The target is a DUF3795 domain-containing protein.

Target sequence: MDAVKFLKERKRMCHFSGDTSCHGCPLYKERGIFQCLQFQDLFPEQTVNIIEKWVKEHPRETRKDDFFEKFPHAKKLSDGIPEVCAAKVGYLRECPHPNVEDYCKECWNTPLEEE

Starting nanobody, numbered sequentially along the chain: EVQLVESGGGLVQAGGSLRLFCAASGFTFSFSFMAWLRQAPGKRREWVADINPDGYANYADSVKDRFTISRDNAKNTVSLQMNSLKPEDTAIYFCARLYYRERGYNLNDESYYRYWGQGTQVTVSS

Backbone model:
Amino acid sequence: MDAVKFLKERKRMCHFSGDTSCHGCPLYKERGIFQCLQFQDLFPEQTVNIIEKWVKEHPRETRKDDFFEKFPHAKKLSDGIPEVCAAKVGYLRECPHPNVEDYCKECWNTPLEEE
Amino acid sequence: EVQLVESGGGLVQAGGSLRLFCAASGFTFSFSFMAWLRQAPGKRREWVADINPDGYANYADSVKDRFTISRDNAKNTVSLQMNSLKPEDTAIYFCARLYYRERGYNLNDESYYRYWGQGTQVTVSS
Repeated sequence: MDAVKFLKERKRMCHFSGDTSCHGCPLYKERGIFQCLQFQDLFPEQTVNIIEKWVKEHPRETRKDDFFEKFPHAKKLSDGIPEVCAAKVGYLRECPHPNVEDYCKECWNTPLEEE
Repeated sequence: EVQLVESGGGLVQAGGSLRLFCAASGFTFSFSFMAWLRQAPGKRREWVADINPDGYANYADSVKDRFTISRDNAKNTVSLQMNSLKPEDTAIYFCARLYYRERGYNLNDESYYRYWGQGTQVTVSS
């Protein structure tokens, strides 16, 4: 897992309960006698393993997932994305990379969490 | 096709209890954020409770310690146990699916919800 993705996923895990407490957070549960940040500093390999396991158990919903939930019979390309453009059906205002033919896979696999 | 179907509403006396159920279909329920909202006569729809995929719950202050939201991922259901009911709890109760949950969200804002059920009436007599 690259470092930027790791930091984003750790934040998502920390906020997953929706309140200011750490209830249900696997790092909080596994920290033992240590403070959460202290645990992360002392046991970096175990911290990464906990977060990676959590990420596998909490997949992000993408634009593609939402589209096929709403339109389960829509036609798919060979890589499993919709034939239509995500911008044309309203997931974004306009295509940011109109001259990049391979971008549609990345566009459809973008998480829904922000609109 | 996504469906959210509420049940369990009815007439109950103040101090009584009622359990609402929401049957969900057409999406991966075990990864979903689910909520209950209510709309009293003449008022706007308000958030009551929500539950994340792991079963962690948040509650509006007005219902905290009286209501319990729970989920059964095997049966694709969300329930709301309502105890110590008051006349001000009288409302149409809606099951809803959230996009996601983060700290500091104002869940009375309907833009956070993807789908709504039809609602079930709860009436608490004095």

All structures and outcomes here come from computation, and none has been measured.

The first trial is F33P/E102G, in CDR1 and CDR3. Should it be adopted, the target is predicted to be held far more weakly than by the starting design, which remains the current lead. Binder F33 rests against target F16, and binder E102 against target H15. The variant cannot be placed reliably on the target. Losing either side chain, or altering the backbone with proline or glycine, could be responsible.

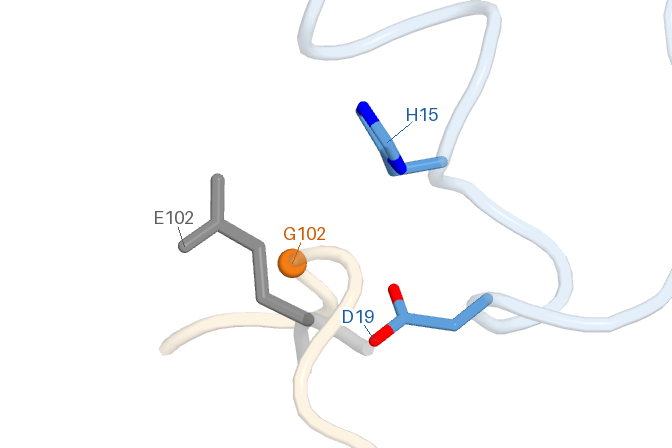
E102G near target H15 and D19, with the old side chain in gray, the new one in orange and target residues in blue. Dashes in these pictures mark polar contacts in a single prediction; the text follows the consensus of the predictions, so the two can differ.

Next comes N52L in CDR2, and its computed consequence for complex formation is a large loss. Binder N52 lies against target F16 and hydrogen-bonds to its backbone. Leucine is similar in size but its side chain cannot make that bond, which may be why no convincing complex emerges.

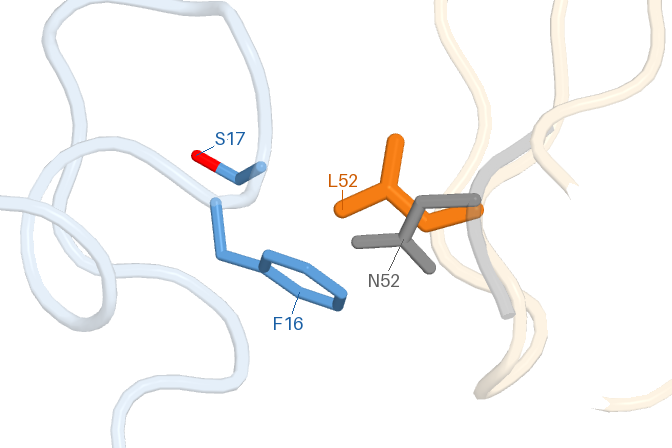
N52L, overlaid on the earlier design's pose, with target F16 and S17.

Variant Y56T/N58K, also in CDR2, shows a large drop in predicted affinity. Binder Y56 covers target S17 and H23, while binder N58 hydrogen-bonds to the S17 backbone. Threonine has less reach than tyrosine, and lysine replaces a short amide with a long, charged chain. The new contacts are uncertain, and the two effects cannot be separated.

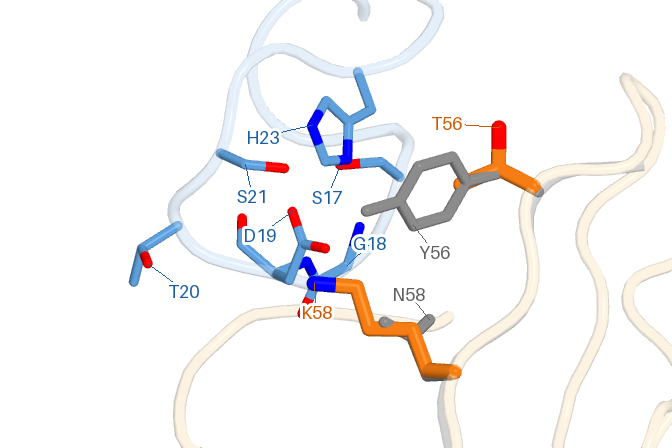
Y56T/N58K, overlaid on the earlier design's pose, beside target S17 through S21 and H23.

Once R103Q is made in CDR3, the binder is expected to grip the target more loosely than the current lead does. Binder R103 hydrogen-bonds to the backbone of target C14 and D19 and lies along H15 and D19. Glutamine is shorter and neutral, so it probably cannot span this site, though the variant's position is unresolved.

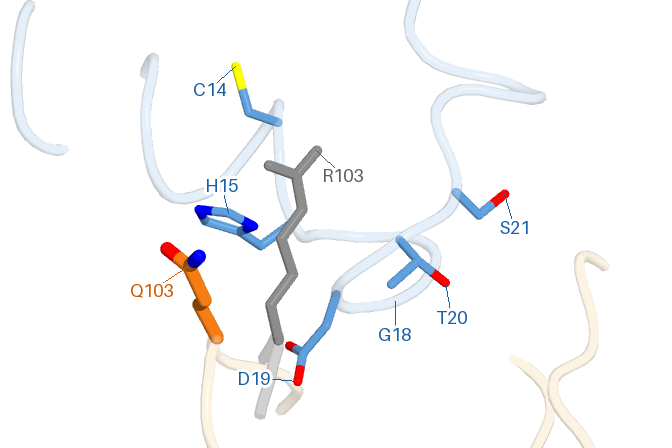
R103Q with target C14, H15 and G18 through S21.

With Y56N in place, the binder appears in the model to fall far short of the current lead. The tyrosine ring that meets target S17 and H23 gives way to a small amide, and no dependable binding mode is found. Since this edit stands alone, it suggests that asparagine offers this target loop too little reach or surface.

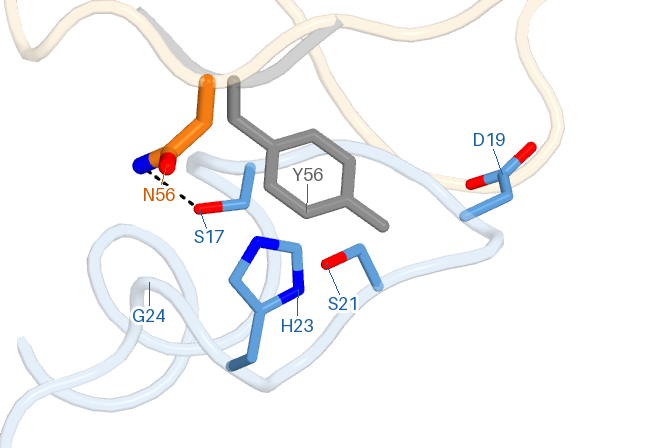
Y56N among target S17, D19, S21, H23 and G24.

Versus the current lead, N58Y is predicted to bind far worse. The compact amide of binder N58 bonds to the backbone of target S17, whereas the tyrosine variant has no well-defined placement. A bulky ring would plausibly crowd the loop and carry its hydroxyl past the original partner.

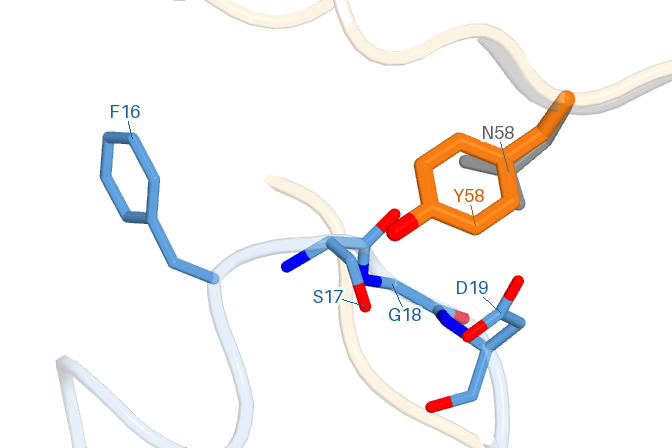
N58Y, overlaid on the earlier design's pose, with target F16 through D19.

Should N58D/R103K be adopted, the modelled hold on the target will be far weaker. Both edits look conservative, but both original side chains bond to the target's backbone, N58 at S17 and R103 at C14 and D19. Aspartate lacks asparagine's donor group, and lysine lacks arginine's broad array of donors. Either difference could matter, and the complex is too uncertain to tell which.

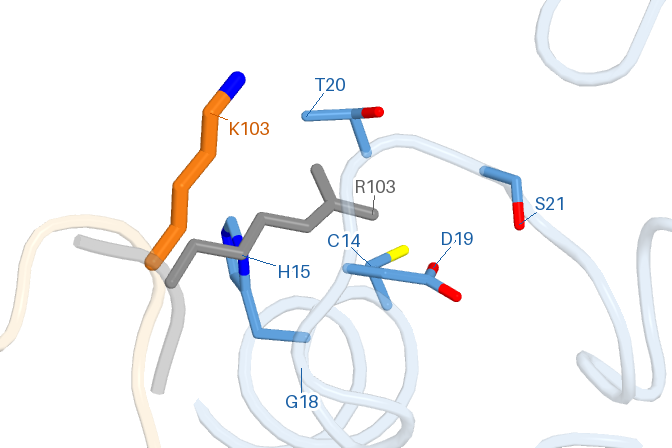
R103K with target C14, H15 and G18 through S21.

For F31R/Y105M, in CDR1 and CDR3, the computed effect on complex formation is a gain, and this variant becomes the current lead. Binder residue 31 leans on target P59 before and after, and residue 105 has no lasting target contact in either form. Elsewhere, binder N58 gains hydrogen bonds to the backbone of target D19 and T20, while binder R103 stops packing against D19. The benefit may be indirect and cannot be assigned to either edit.

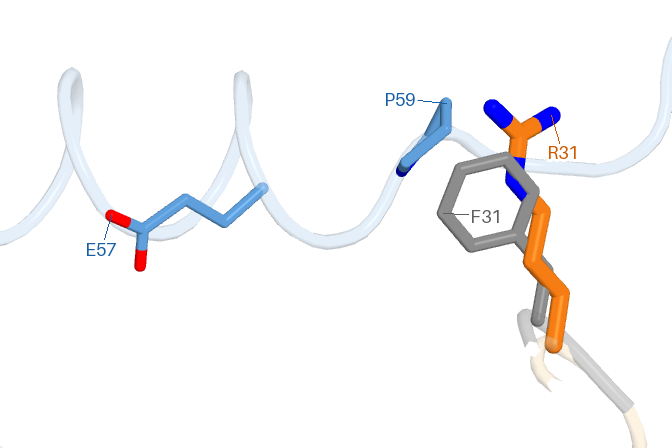
F31R beside target E57 and P59.

Variant R97N, in CDR3, shows a large loss in predicted affinity. Binder R97 forms salt bridges with target E61 and E69, part of an acidic patch spanning a loop and a helix. Asparagine has neither the charge nor the length to replace them, a likely reason that the variant finds no clear position on the target.

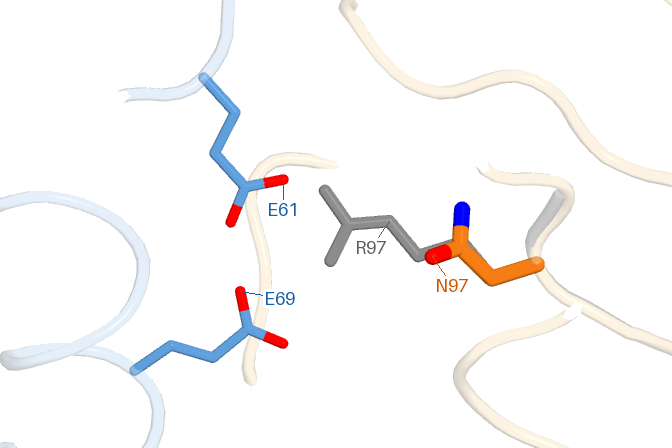
R97N, overlaid on the earlier design's pose, with target E61 and E69.

Once R31L is made, the binder is expected to grip about as tightly as the current lead, so the edit is not carried forward. Leucine sits against target P59 just as arginine does. This suggests that nonpolar contact with the proline ring is enough, and that positive charge at binder position 31 is dispensable.

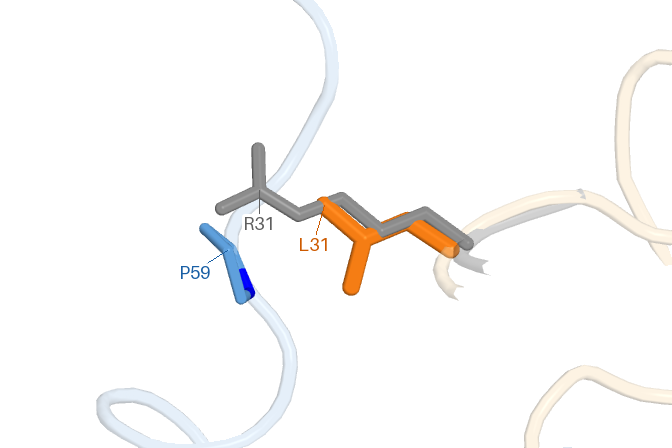
R31L beside target P59.

With N52H in place, the binder is predicted to underperform the current lead by a wide margin. Binder N52 bonds to the backbone of target F16, and the histidine variant yields no trustworthy complex. Histidine can form hydrogen bonds, so taken with N52L, this suggests that the site needs asparagine's compact shape as well as its polarity.

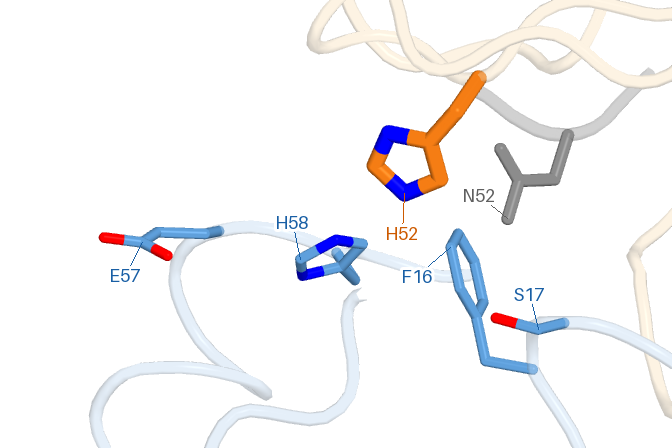
N52H with target F16, S17, E57 and H58.

Versus the current lead, R114Y/Y115L at the end of CDR3 is computed to bind far worse. Binder R114 makes salt bridges with target E61, D66 and E69, and binder Y115 both touches and hydrogen-bonds to E69. The edits remove a positive charge and the hydroxyl at 115. The new arrangement is unresolved, but poorer pairing with the acidic patch is a reasonable inference.

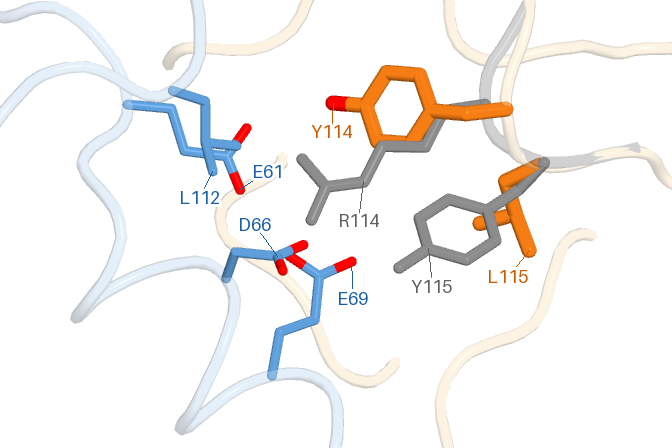
R114Y/Y115L, overlaid on the earlier design's pose, with target E61, D66, E69 and L112.

Should R114K be adopted, the target is predicted to be held more tightly, and this variant becomes the current lead. Lysine keeps the salt bridges to target E61, D66 and E69, while binder framework residue V2 loses its contact with E69. Retaining the charge probably explains why the edit is tolerated, but the contacts do not explain why lysine does better.

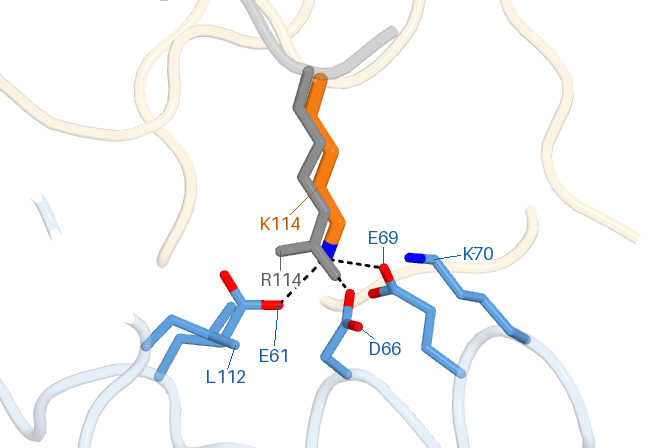
R114K with target E61, D66, E69, K70 and L112.

For G26Y/D54T, in CDR1 and CDR2, the modelled consequence for complex formation is a loss. Binder Y26 settles against target E69, which glycine only grazes. Binder V2 also regains E69, the binder T28 backbone bonds to it, and binder Y56 bonds to target S21. However, binder D54 gives up its hydrogen bond and close contact with target H58, leaving threonine just brushing H58 and F16, and binder E102 leaves target H15. These losses seem to outweigh the additions.

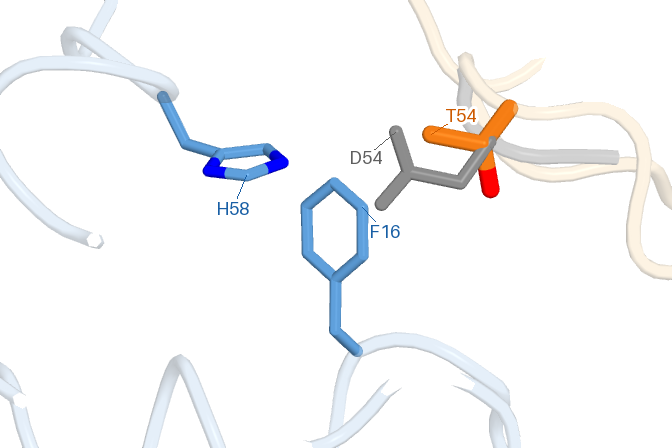
D54T beside target F16 and H58.

Variant D54G/R101S, in CDR2 and CDR3, shows a steep fall in predicted affinity. Glycine removes the side chain that bonds to target H58, and serine shortens the one that lies against target G18. No reliable complex remains to inspect. This is again consistent with a role for binder D54, although neither trial changes it alone.

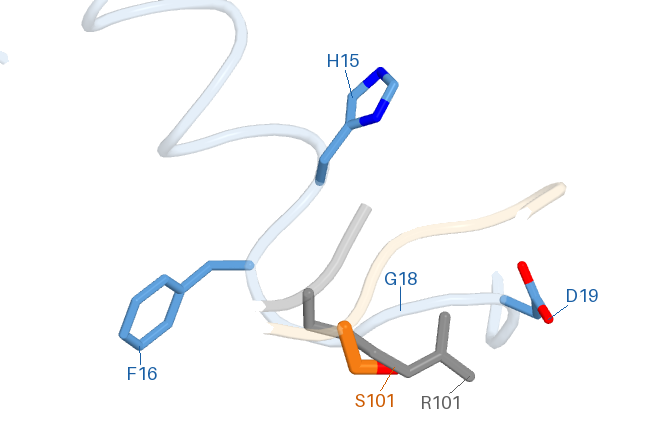
R101S, overlaid on the earlier design's pose, with target H15, F16, G18 and D19.

Once P53L/Y56Q is made in CDR2, the binder is expected to grip far more loosely than the current lead. Binder L53 keeps proline's contact with target F16 and adds H58, while binder Q56 keeps target S17 but loses H23. Binder Y100 gains packing against target E113, and the binder R103 backbone loses a hydrogen bond to target H15. Proline restricts backbone motion, so its removal may unsettle CDR2, but this trial alone cannot divide the blame.

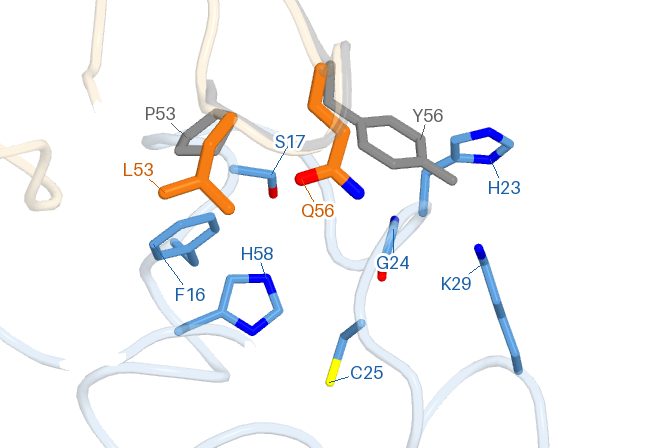
P53L/Y56Q with target residues including F16, S17, H23 and H58.

With R31I/Y99R in place, in CDR1 and CDR3, the binder is predicted to outbind the current lead and takes its place. Binder residue 31 shifts its contact from target P59 to E61, while residue 99 has no persistent target contact before or after. Binder V2 returns to target E69, and binder E102 gains a salt bridge with target K11. These adjustments may underlie the gain, but neither edit is isolated.

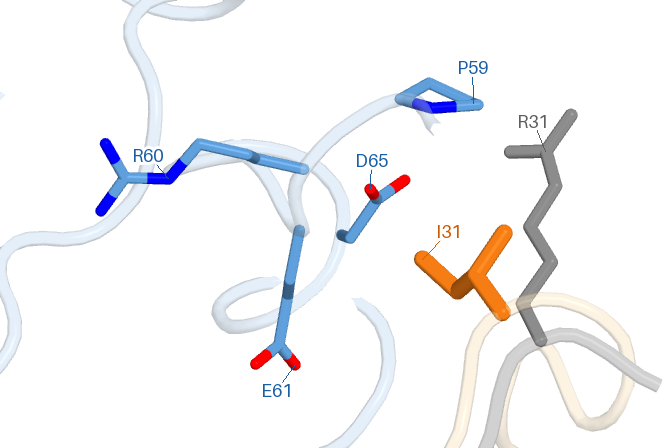
R31I with target P59, R60, E61 and D65.

Versus the current lead, Y56Q/Y115H is predicted to bind about equally well, and it is not carried forward. Binder Q56 retains target S17 but gives up H23 and G24. Binder H115 only skims target E69, where tyrosine packs and hydrogen-bonds. Both tyrosines therefore seem replaceable here. That points toward P53L and R114Y as the costly edits in their earlier pairs, although the backgrounds differ, as does the substitute at 115.

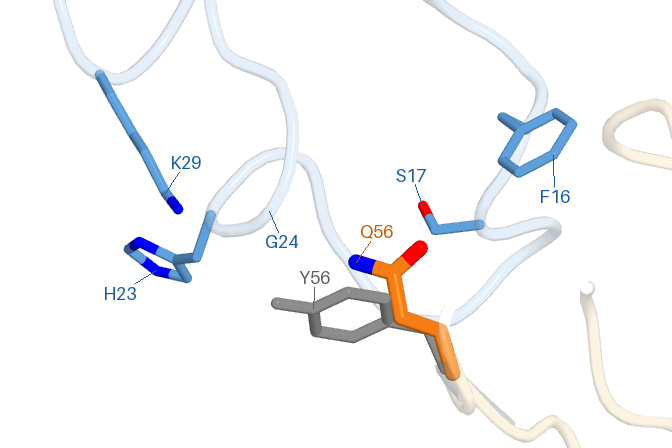
Y56Q with target F16, S17, H23, G24 and K29.

The best design of the series carries F31I/Y99R/Y105M/R114K relative to the start. It is predicted to bind far better than the starting design, and its interface is modelled with confidence.

Final sequence: EVQLVESGGGLVQAGGSLRLFCAASGFTFSISFMAWLRQAPGKRREWVADINPDGYANYADSVKDRFTISRDNAKNTVSLQMNSLKPEDTAIYFCARLRYRERGMNLNDESYYKYWGQGTQVTVSS

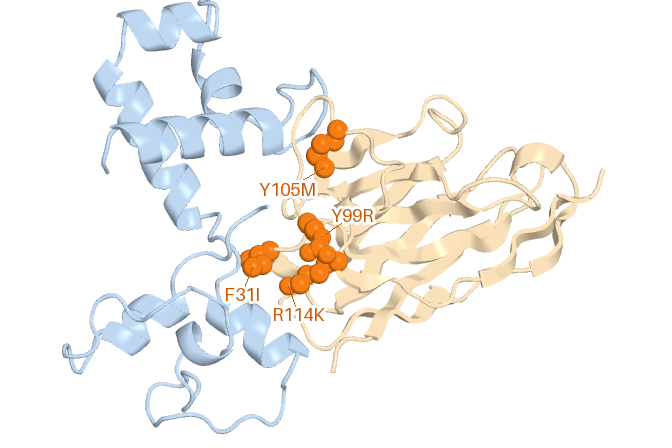
The whole final complex, with the target in pale blue, the binder in pale orange and the side chains that differ from the start as orange spheres.

The predictions favor a binder that serves two regions of this target. The stretch from target C14 to G24 calls for close shape matching and hydrogen bonds to its backbone. Binder N52, N58 and R103 supply those bonds, F33 and P53 fit against target F16, and Y56 covers the adjoining loop, where glutamine also appears tolerable. Around this core, binder D54 bonds to target H58, and binder R101 and E102 pair with target D19 and K11, respectively.

The acidic patch of target E61, D66 and E69 calls for long, positively charged side chains: arginine at binder position 97 and, preferably, lysine at 114. Position 31 accepts either arginine or an aliphatic residue, and 115 appears to tolerate histidine. The predictions argue against removing the charges at 97 and 114, replacing the asparagines at 52 and 58 with nonpolar or bulky groups, shortening 56 to asparagine, or trading R103 for glutamine. On the less direct evidence of paired edits, they also favor leaving F33, P53 and D54 in place.